Q: A tyrosine on one strand of the target, a DUF5318 family protein from Actinomadura, lies where a nanobody's CDR2 and CDR3 loops come together.

The target is: MWSRRLIVEYGLARRAALAELQSGHLTMADACDAHPYLLRAAKYHGEPTDERCPVCRRERLTHVTYVYGDELGRYAGRVKTTDELAEMAHEYGEFRVYVVEVCQSCAWNHLTVSYVLGHGEHPAASGDEPR

The starting nanobody is: EVQLVESGGGLVRAGGSLRLSCAASLRTSNYRLYAIGWFRQDPGKEREFVAAIALVDGTTSYPDSVKGRFTISKDNARNAVYLQMNNLKPEDTAVYYCAVVHILVVGSGDADYWGQGTQVTVSS

Co-folded model of the target and the binder:
């Protein structure tokens, strides 16, 4: 896998959302609103984790990873595995990876991390591939 | 509560340019999992994905048919998303819709909210 660049951690936003739930300023409907497509991705392509859902505390969270970028065209927004990311990082100059935690029971969902992958060359460029 | 208002459509000659605008906002704690997108449709055909910009970080996406000619951008101060369309061709003629769409399905033609549409007509 190519080195991850421009890493963004969403832990502060996640903590704030949970605090808003605790205080009653955020409803379950506003926070446990995993889209049907996200729940399907979690079921069929999700990667299990050891962490329990912070809301229901009964189910372990599943990670769903997806990608976006100018160079991806029709592949933008697709769920990917670690092996697929490594291959894409070799083929594309730049794209962004997003990891979402999902509870398949209560529909809690939240971004965990995002980062950039790719070899750094544009599609029209030739020659050198940086390492 | 989402309001999507498109503007900027019109008639232009082939090779010309237009800029579409969409005013949009969302009220969910998970707005970062959504994009604002542009779709287009001729009568009797399925809607076609044109461009999207992710609300999380402004990452953009385009199909090959418009890549290099169309540019989507966002102005957070104005709560507006723009589609700059350059080198327009007659086949770009369509009704253009702004939409709020989940990031996982941006290319599928599905959306949670749609605008009313603005006509773009490209003459030869």
């Amino acid at each position: 896998m190519w080195s991850r660049r421009l890493i963004v951690e969403y832990g502060l936003a996640r903590r704030a959302a949970l605090a808003e739930l605790q205080s009653g300023h955020l409803t379950m409907a506003d926070a446990c609103d995993a889209h049907p497509y996200l729940l399907r991705a979690a079921k069929y392509h999700g990667e299990p984790t050891d962490e329990r859902c912070p809301v229901c505390r009964r189910e372990r969270l599943t990670h769903v990873t997806y990608v976006y970028g100018d160079e991806l065209g029709r592949y933008a927004g697709r769920v990917k595995t670690t092996d697929e990311l490594a291959e894409m990082a070799h083929e594309y100059g730049e794209f962004r990876v997003y990891v979402v935690e999902v509870c398949q029971s209560c529909a809690w969902n939240h971004l965990t991390v995002s980062y950039v992958l790719g070899h750094g060359e544009h599609p029209a460029a030739s020659g050198d591939e940086p390492r | 509560e989402v309001q999507l208002v498109e503007s900027g459509g019109g008639l232009v000659r082939a090779g010309g340019s237009l800029r579409l605008s969409c005013a949009a906002s969302l009220r969910t704690s998970n707005y970062r999992l959504y994009a604002i997108g542009w779709f287009r449709q001729d009568p009797g055909k399925e809607r076609e994905f044109v461009a999207a910009i992710a609300l999380v970080d402004g990452t953009t996406s385009y199909p090959d048919s418009v890549k290099g000619r169309f540019t989507i951008s966002k102005d957070n101060a104005r709560n507006a998303v723009y589609l700059q369309m350059n080198n327009l061709k007659p086949e770009d003629t369509a009704v253009y819709y702004c939409a709020v769409v989940h990031i996982l399905v941006v290319g599928s033609g599905d959306a949670d909210y749609w605008g009313q549409g603005t006509q773009v007509t490209v003459s030869s």

How do the two meet?

A: Every structure and every effect on binding here is computed, not measured. Numbering each chain sequentially, that tyrosine is Y68. The binder's CDR2 also reaches target R96 and Y98, CDR3 extends to H35, Y37 and Y66, and CDR1 lies by L26, D33 and L111. Each mutant is made from the best design so far, the incumbent, and compared with it.

Q: What comes of L to F at position 104 with D to G at position 112, both in CDR3?

A: A predicted loss. L104 touches target L38 and Y66, whereas phenylalanine keeps only Y66, and glycine gives up D112's hydrogen bond to target H35. Binder I103 also leaves Y66. Either change could be responsible.

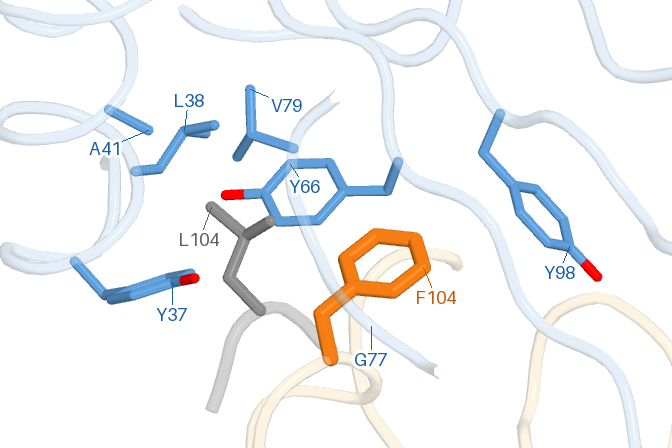
L to F at position 104 near target Y37, L38 and Y66, with the old side chain gray, the new one orange and target residues blue. Throughout, dashed lines are the polar contacts of just the one model drawn; the text follows the consensus of the predictions, so the two can differ.

Q: And D to A at position 57, in CDR2?

A: That is predicted to diminish binding greatly. D57 forms a salt bridge with target R96 and both hydrogen-bonds to and rests against Y98. Alanine retains only the nonpolar contact with Y98, and the binder shifts, rearranging CDR1's contacts. The carboxylate may help hold the loop in place.

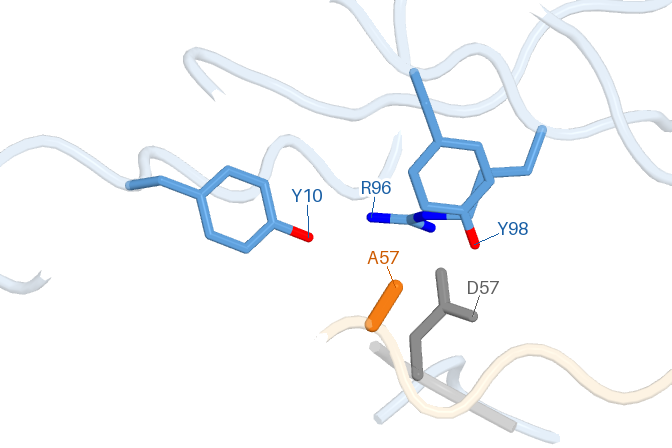
D to A at position 57, with target Y10, R96 and Y98.

Q: What about D to W at position 57?

A: A large predicted loss. Tryptophan removes the charge that pairs with target R96 and adds considerable bulk. The mutant cannot be placed reliably on the target, so its contacts are unknown.

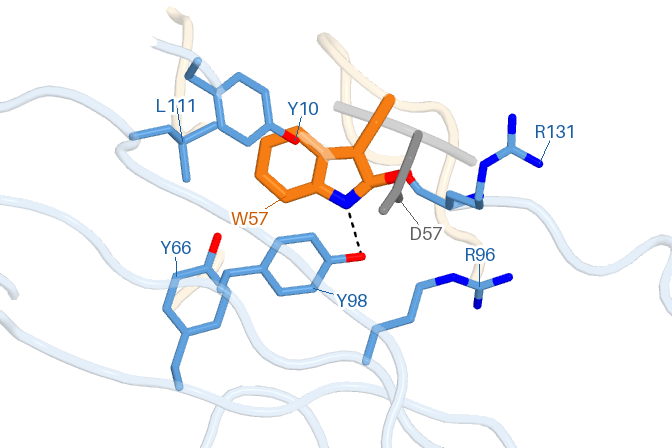
D to W at position 57, with target Y10, R96, Y98 and L111.

Q: Next door in CDR2, how does V to Y at position 56 fare?

A: It is predicted to diminish binding. Valine nestles among target Y10, Y98 and L111, while tyrosine reaches only Y10. Binder I103 gains contact with Y98 but loses its backbone hydrogen bond to Y68. The ring seems too large for the space.

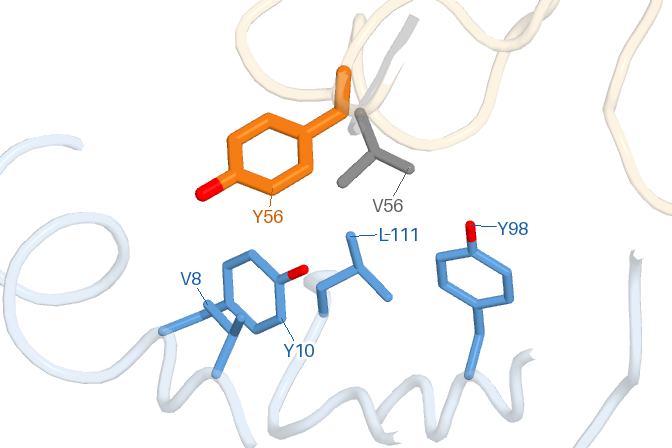
V to Y at position 56, with target V8, Y10, Y98 and L111.

Q: What does A to T at position 54, also in CDR2, do?

A: It brings a predicted gain, and this mutant becomes the incumbent. Alanine has no lasting contact with the target, but threonine reaches Y68, and binder L104 picks up target Y37. The slightly larger side chain plausibly fills a gap beside Y68's ring.

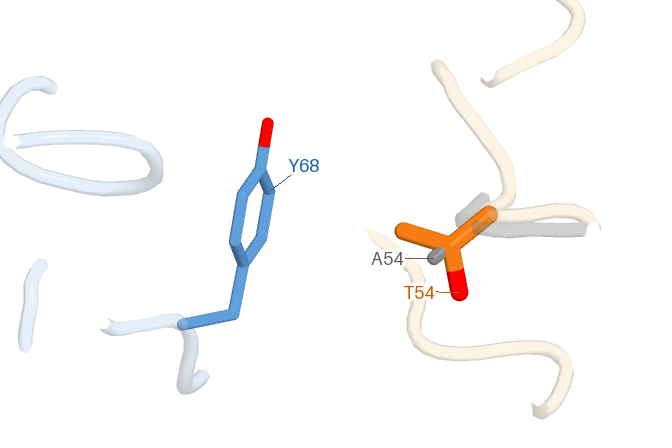
A to T at position 54, with target Y68.

Q: How about S to Y at position 29 in CDR1, with V to A at position 105 in CDR3?

A: Together they are predicted to boost binding, and both carry forward. S29 touches target L26 and hydrogen-bonds to the backbone of D30; tyrosine drops that bond and lies against A17 and L26. Position 105 keeps its contact with target Y37. CDR1's polar contacts reshuffle: binder T28 and N30 release target D33, R32 forms a salt bridge with it, and N30 bonds to target D30. Covering more nonpolar surface may help, but neither change is tested alone.

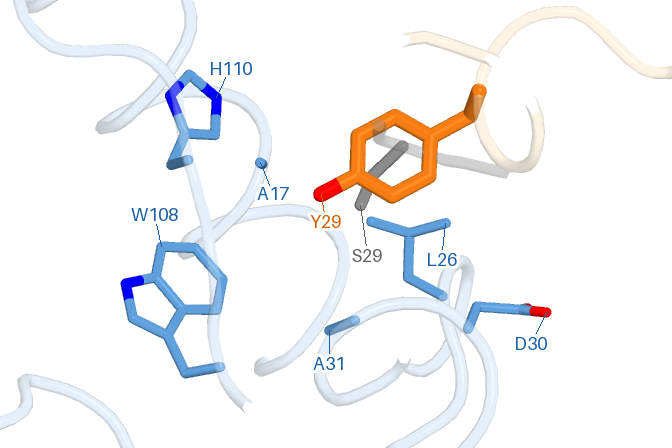
S to Y at position 29, with target A17, L26 and D30.

Q: And I to L at position 103, in CDR3?

A: The result is a predicted loss. Both isomers sit against target Y66 and Y68, but leucine lacks the backbone hydrogen bond to Y68, and binder L104 loses target V79. Isoleucine's branching near the backbone may shape this loop more suitably.

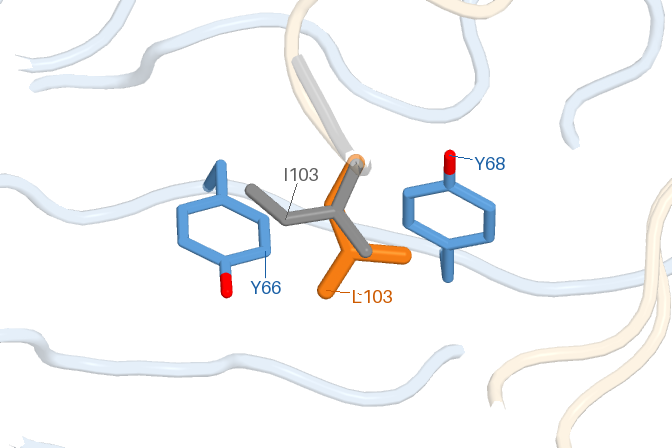
I to L at position 103, with target Y66 and Y68.

Q: What follows from D to L at position 112, further along CDR3?

A: Binding is predicted to diminish. Aspartate hydrogen-bonds to target H35; leucine's side chain cannot, and finds no stable partner. Binder R32 also trades its salt bridge with target D33 for contact with Y10 and L111. The histidine appears to prefer a polar neighbor here.

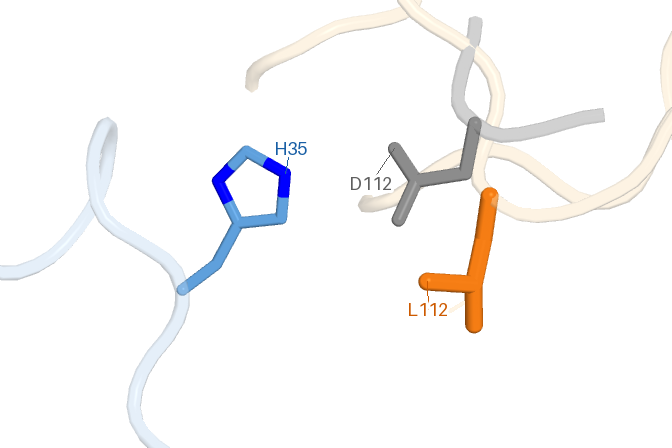
D to L at position 112, with target H35.

Q: What does D to W at position 57 do in the present incumbent?

A: It gives a large predicted loss. Tryptophan lies across target V8, R96 and Y98, without aspartate's salt bridge or hydrogen bond, and binder V56 loses target L111. Broader contact apparently does not replace the polar pairing.

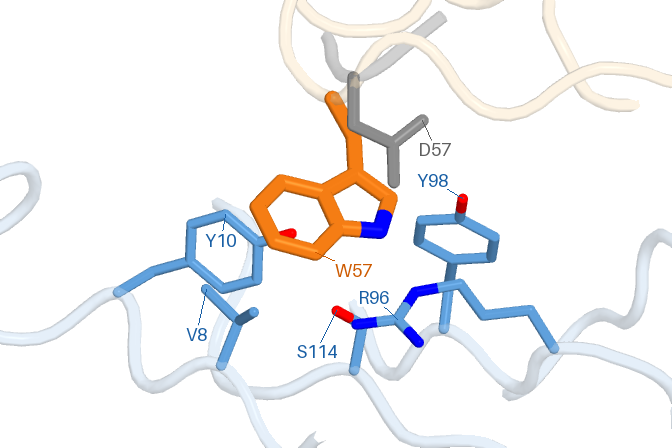
D to W at position 57, with target V8, R96 and Y98.

Q: And G to M at position 107, in CDR3?

A: This change is predicted to boost binding and joins the incumbent. Glycine makes no consistent contact, whereas methionine lies against R74 and A76 in a target loop. Its flexible, nonpolar chain probably adds enough to outweigh binder T60 and Y62 letting go of target D70.

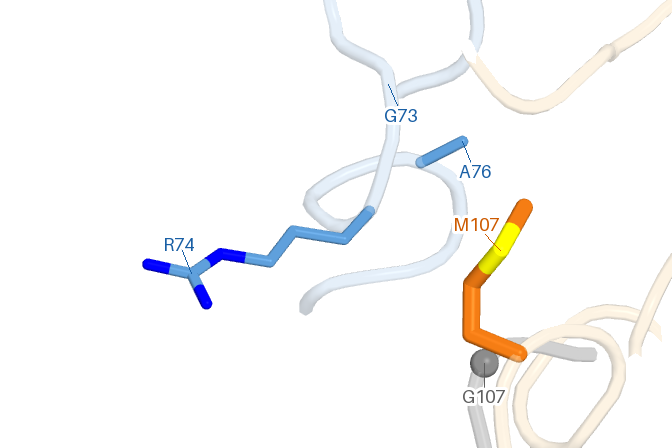
G to M at position 107, with target G73, R74 and A76.

Q: What about Y to F at position 34 in CDR1, with T to S at position 54 in CDR2?

A: Predicted binding is essentially unchanged, so the incumbent stays. Either ring at 34 touches target H35, while serine loses threonine's contact with Y68. Binder V56 gains target Y98, L33 loses V100, and D57 loses its salt bridge to R96. The contacts do not explain the even result.

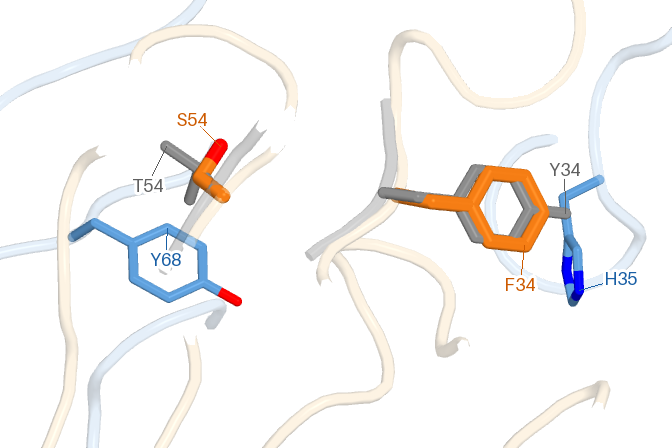
Y to F at position 34 and T to S at position 54, with target H35 and Y68.

Q: How does L to R at position 104, in CDR3, turn out?

A: The prediction is about level, and the change is not kept. Leucine touches target Y37, L38, Y66 and V79; arginine keeps only Y37 and comes near the like charge of target R78. Binder I103 also loses its backbone bond to Y68. New contacts elsewhere, including a hydrogen bond from binder S61 to Y68, may compensate.

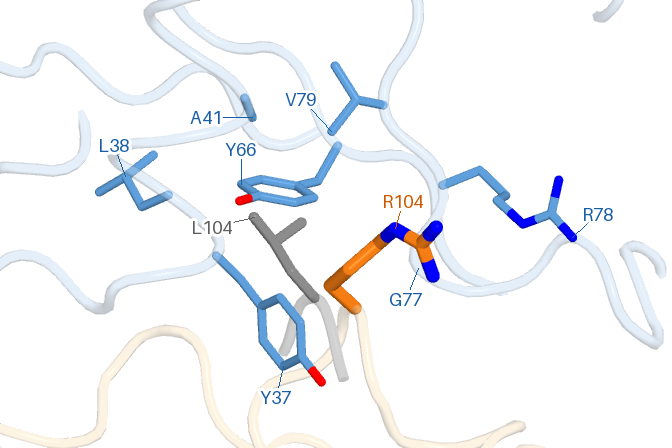
L to R at position 104, with target Y37, L38, Y66, R78 and V79.

Q: And D to M at position 57 together with D to N at position 112?

A: That pair is predicted to diminish binding sharply. Methionine touches target Y10 and Y98 but makes none of aspartate's polar bonds, and asparagine only grazes target H35, where aspartate has a hydrogen bond. Binder V56 also loses target L111. The earlier mutants suggest position 57 matters more, though this one cannot separate the two.

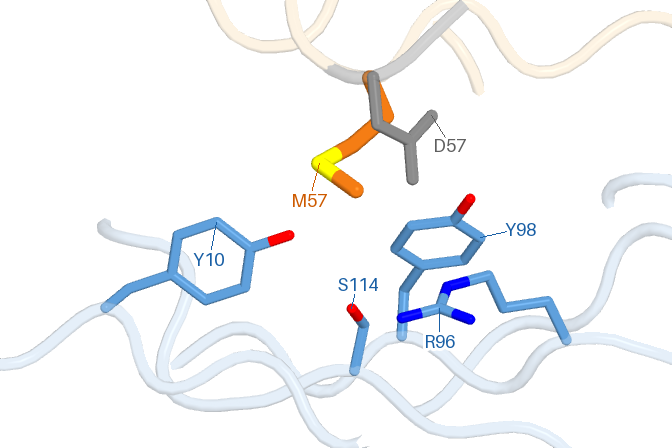
D to M at position 57, with target Y10, R96 and Y98.

Q: What happens with V to W at position 56?

A: There is a predicted loss. In the incumbent, valine touches target L111; tryptophan keeps that and adds Y10, so the contacts alone give no reason. Since tyrosine also fares worse here, large rings may simply fit poorly.

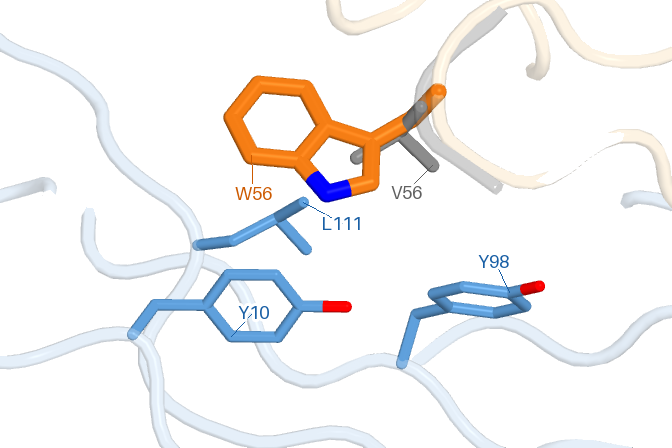
V to W at position 56, with target Y10, Y98 and L111.

Q: And S to N at position 61, in CDR2?

A: No appreciable difference is predicted, and serine stays. It rests against target Y68, while asparagine merely brushes Y68, G69, D70, G73 and A76. The spot seems to tolerate either small polar residue.

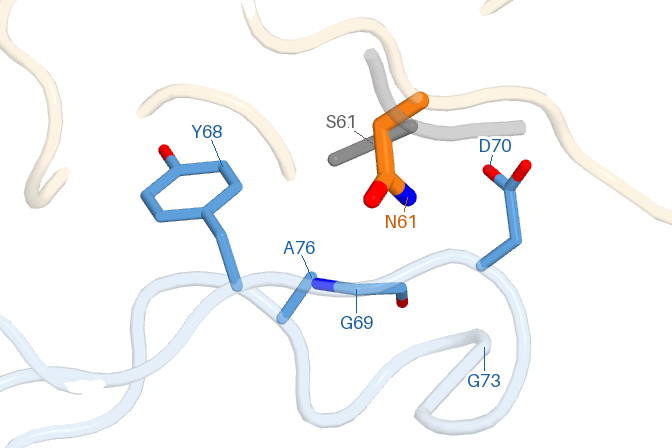
S to N at position 61, with target Y68, G69, D70, G73 and A76.

Q: What about D to P at position 57?

A: A predicted loss, though milder than for the other replacements there. Proline sits against target R96 and Y98 without the salt bridge or hydrogen bond. Its compact ring might suit the loop's shape, but the contacts do not establish why it costs less.

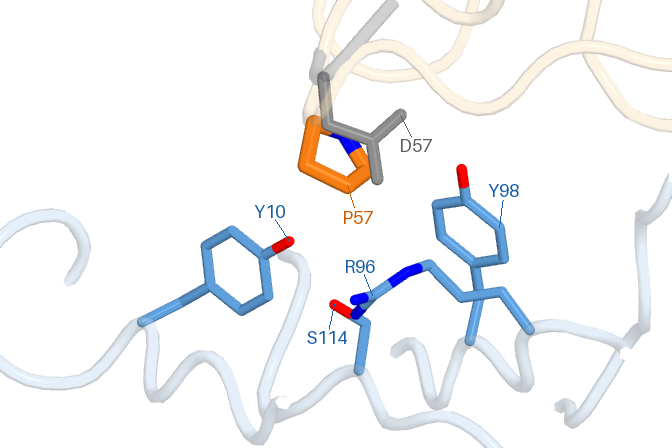
D to P at position 57, with target Y10, R96 and Y98.

Q: Which design comes out best overall?

A: The one carrying S to Y at position 29, A to T at position 54, V to A at position 105 and G to M at position 107. It shows a large predicted gain over the start, and its interface is modelled with confidence.

Its sequence is: EVQLVESGGGLVRAGGSLRLSCAASLRTYNYRLYAIGWFRQDPGKEREFVAAITLVDGTTSYPDSVKGRFTISKDNARNAVYLQMNNLKPEDTAVYYCAVVHILAVMSGDADYWGQGTQVTVSS

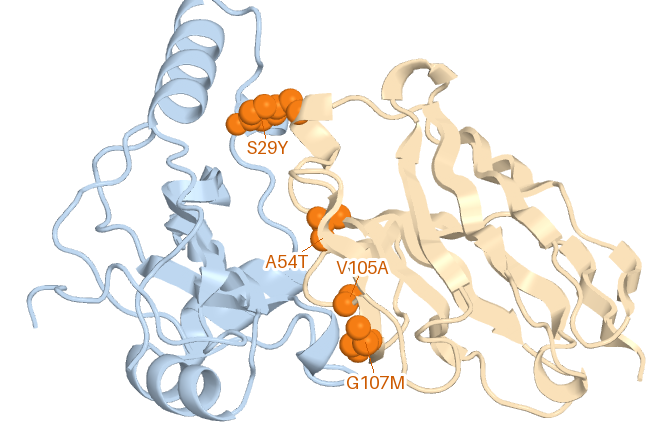
The whole final complex, with the target pale blue, the binder pale orange and side chains that differ from the start as orange spheres.

Q: So what does this target want from a binder?

A: Above all, the predictions favor aspartate at binder position 57, facing target R96 and Y98. Its small size and hydrogen bonding probably count alongside its charge, since one mutant loses the salt bridge at no evident cost. They also favor aspartate at 112 for target H35, compact valine at 56 by L111, and isoleucine at 103 against Y66 and Y68.

Predicted gains come with reaching nearby surface: threonine at 54 on target Y68, methionine at 107 on R74 and A76, and tyrosine at 29 on A17 and L26, the last seen only alongside alanine at 105. Leucine at 104 covers a hydrophobic patch, although arginine does about as well, and position 61 accepts serine or asparagine. The predictions argue against replacing either aspartate, putting large aromatic rings at 56, or treating leucine as interchangeable with isoleucine at 103.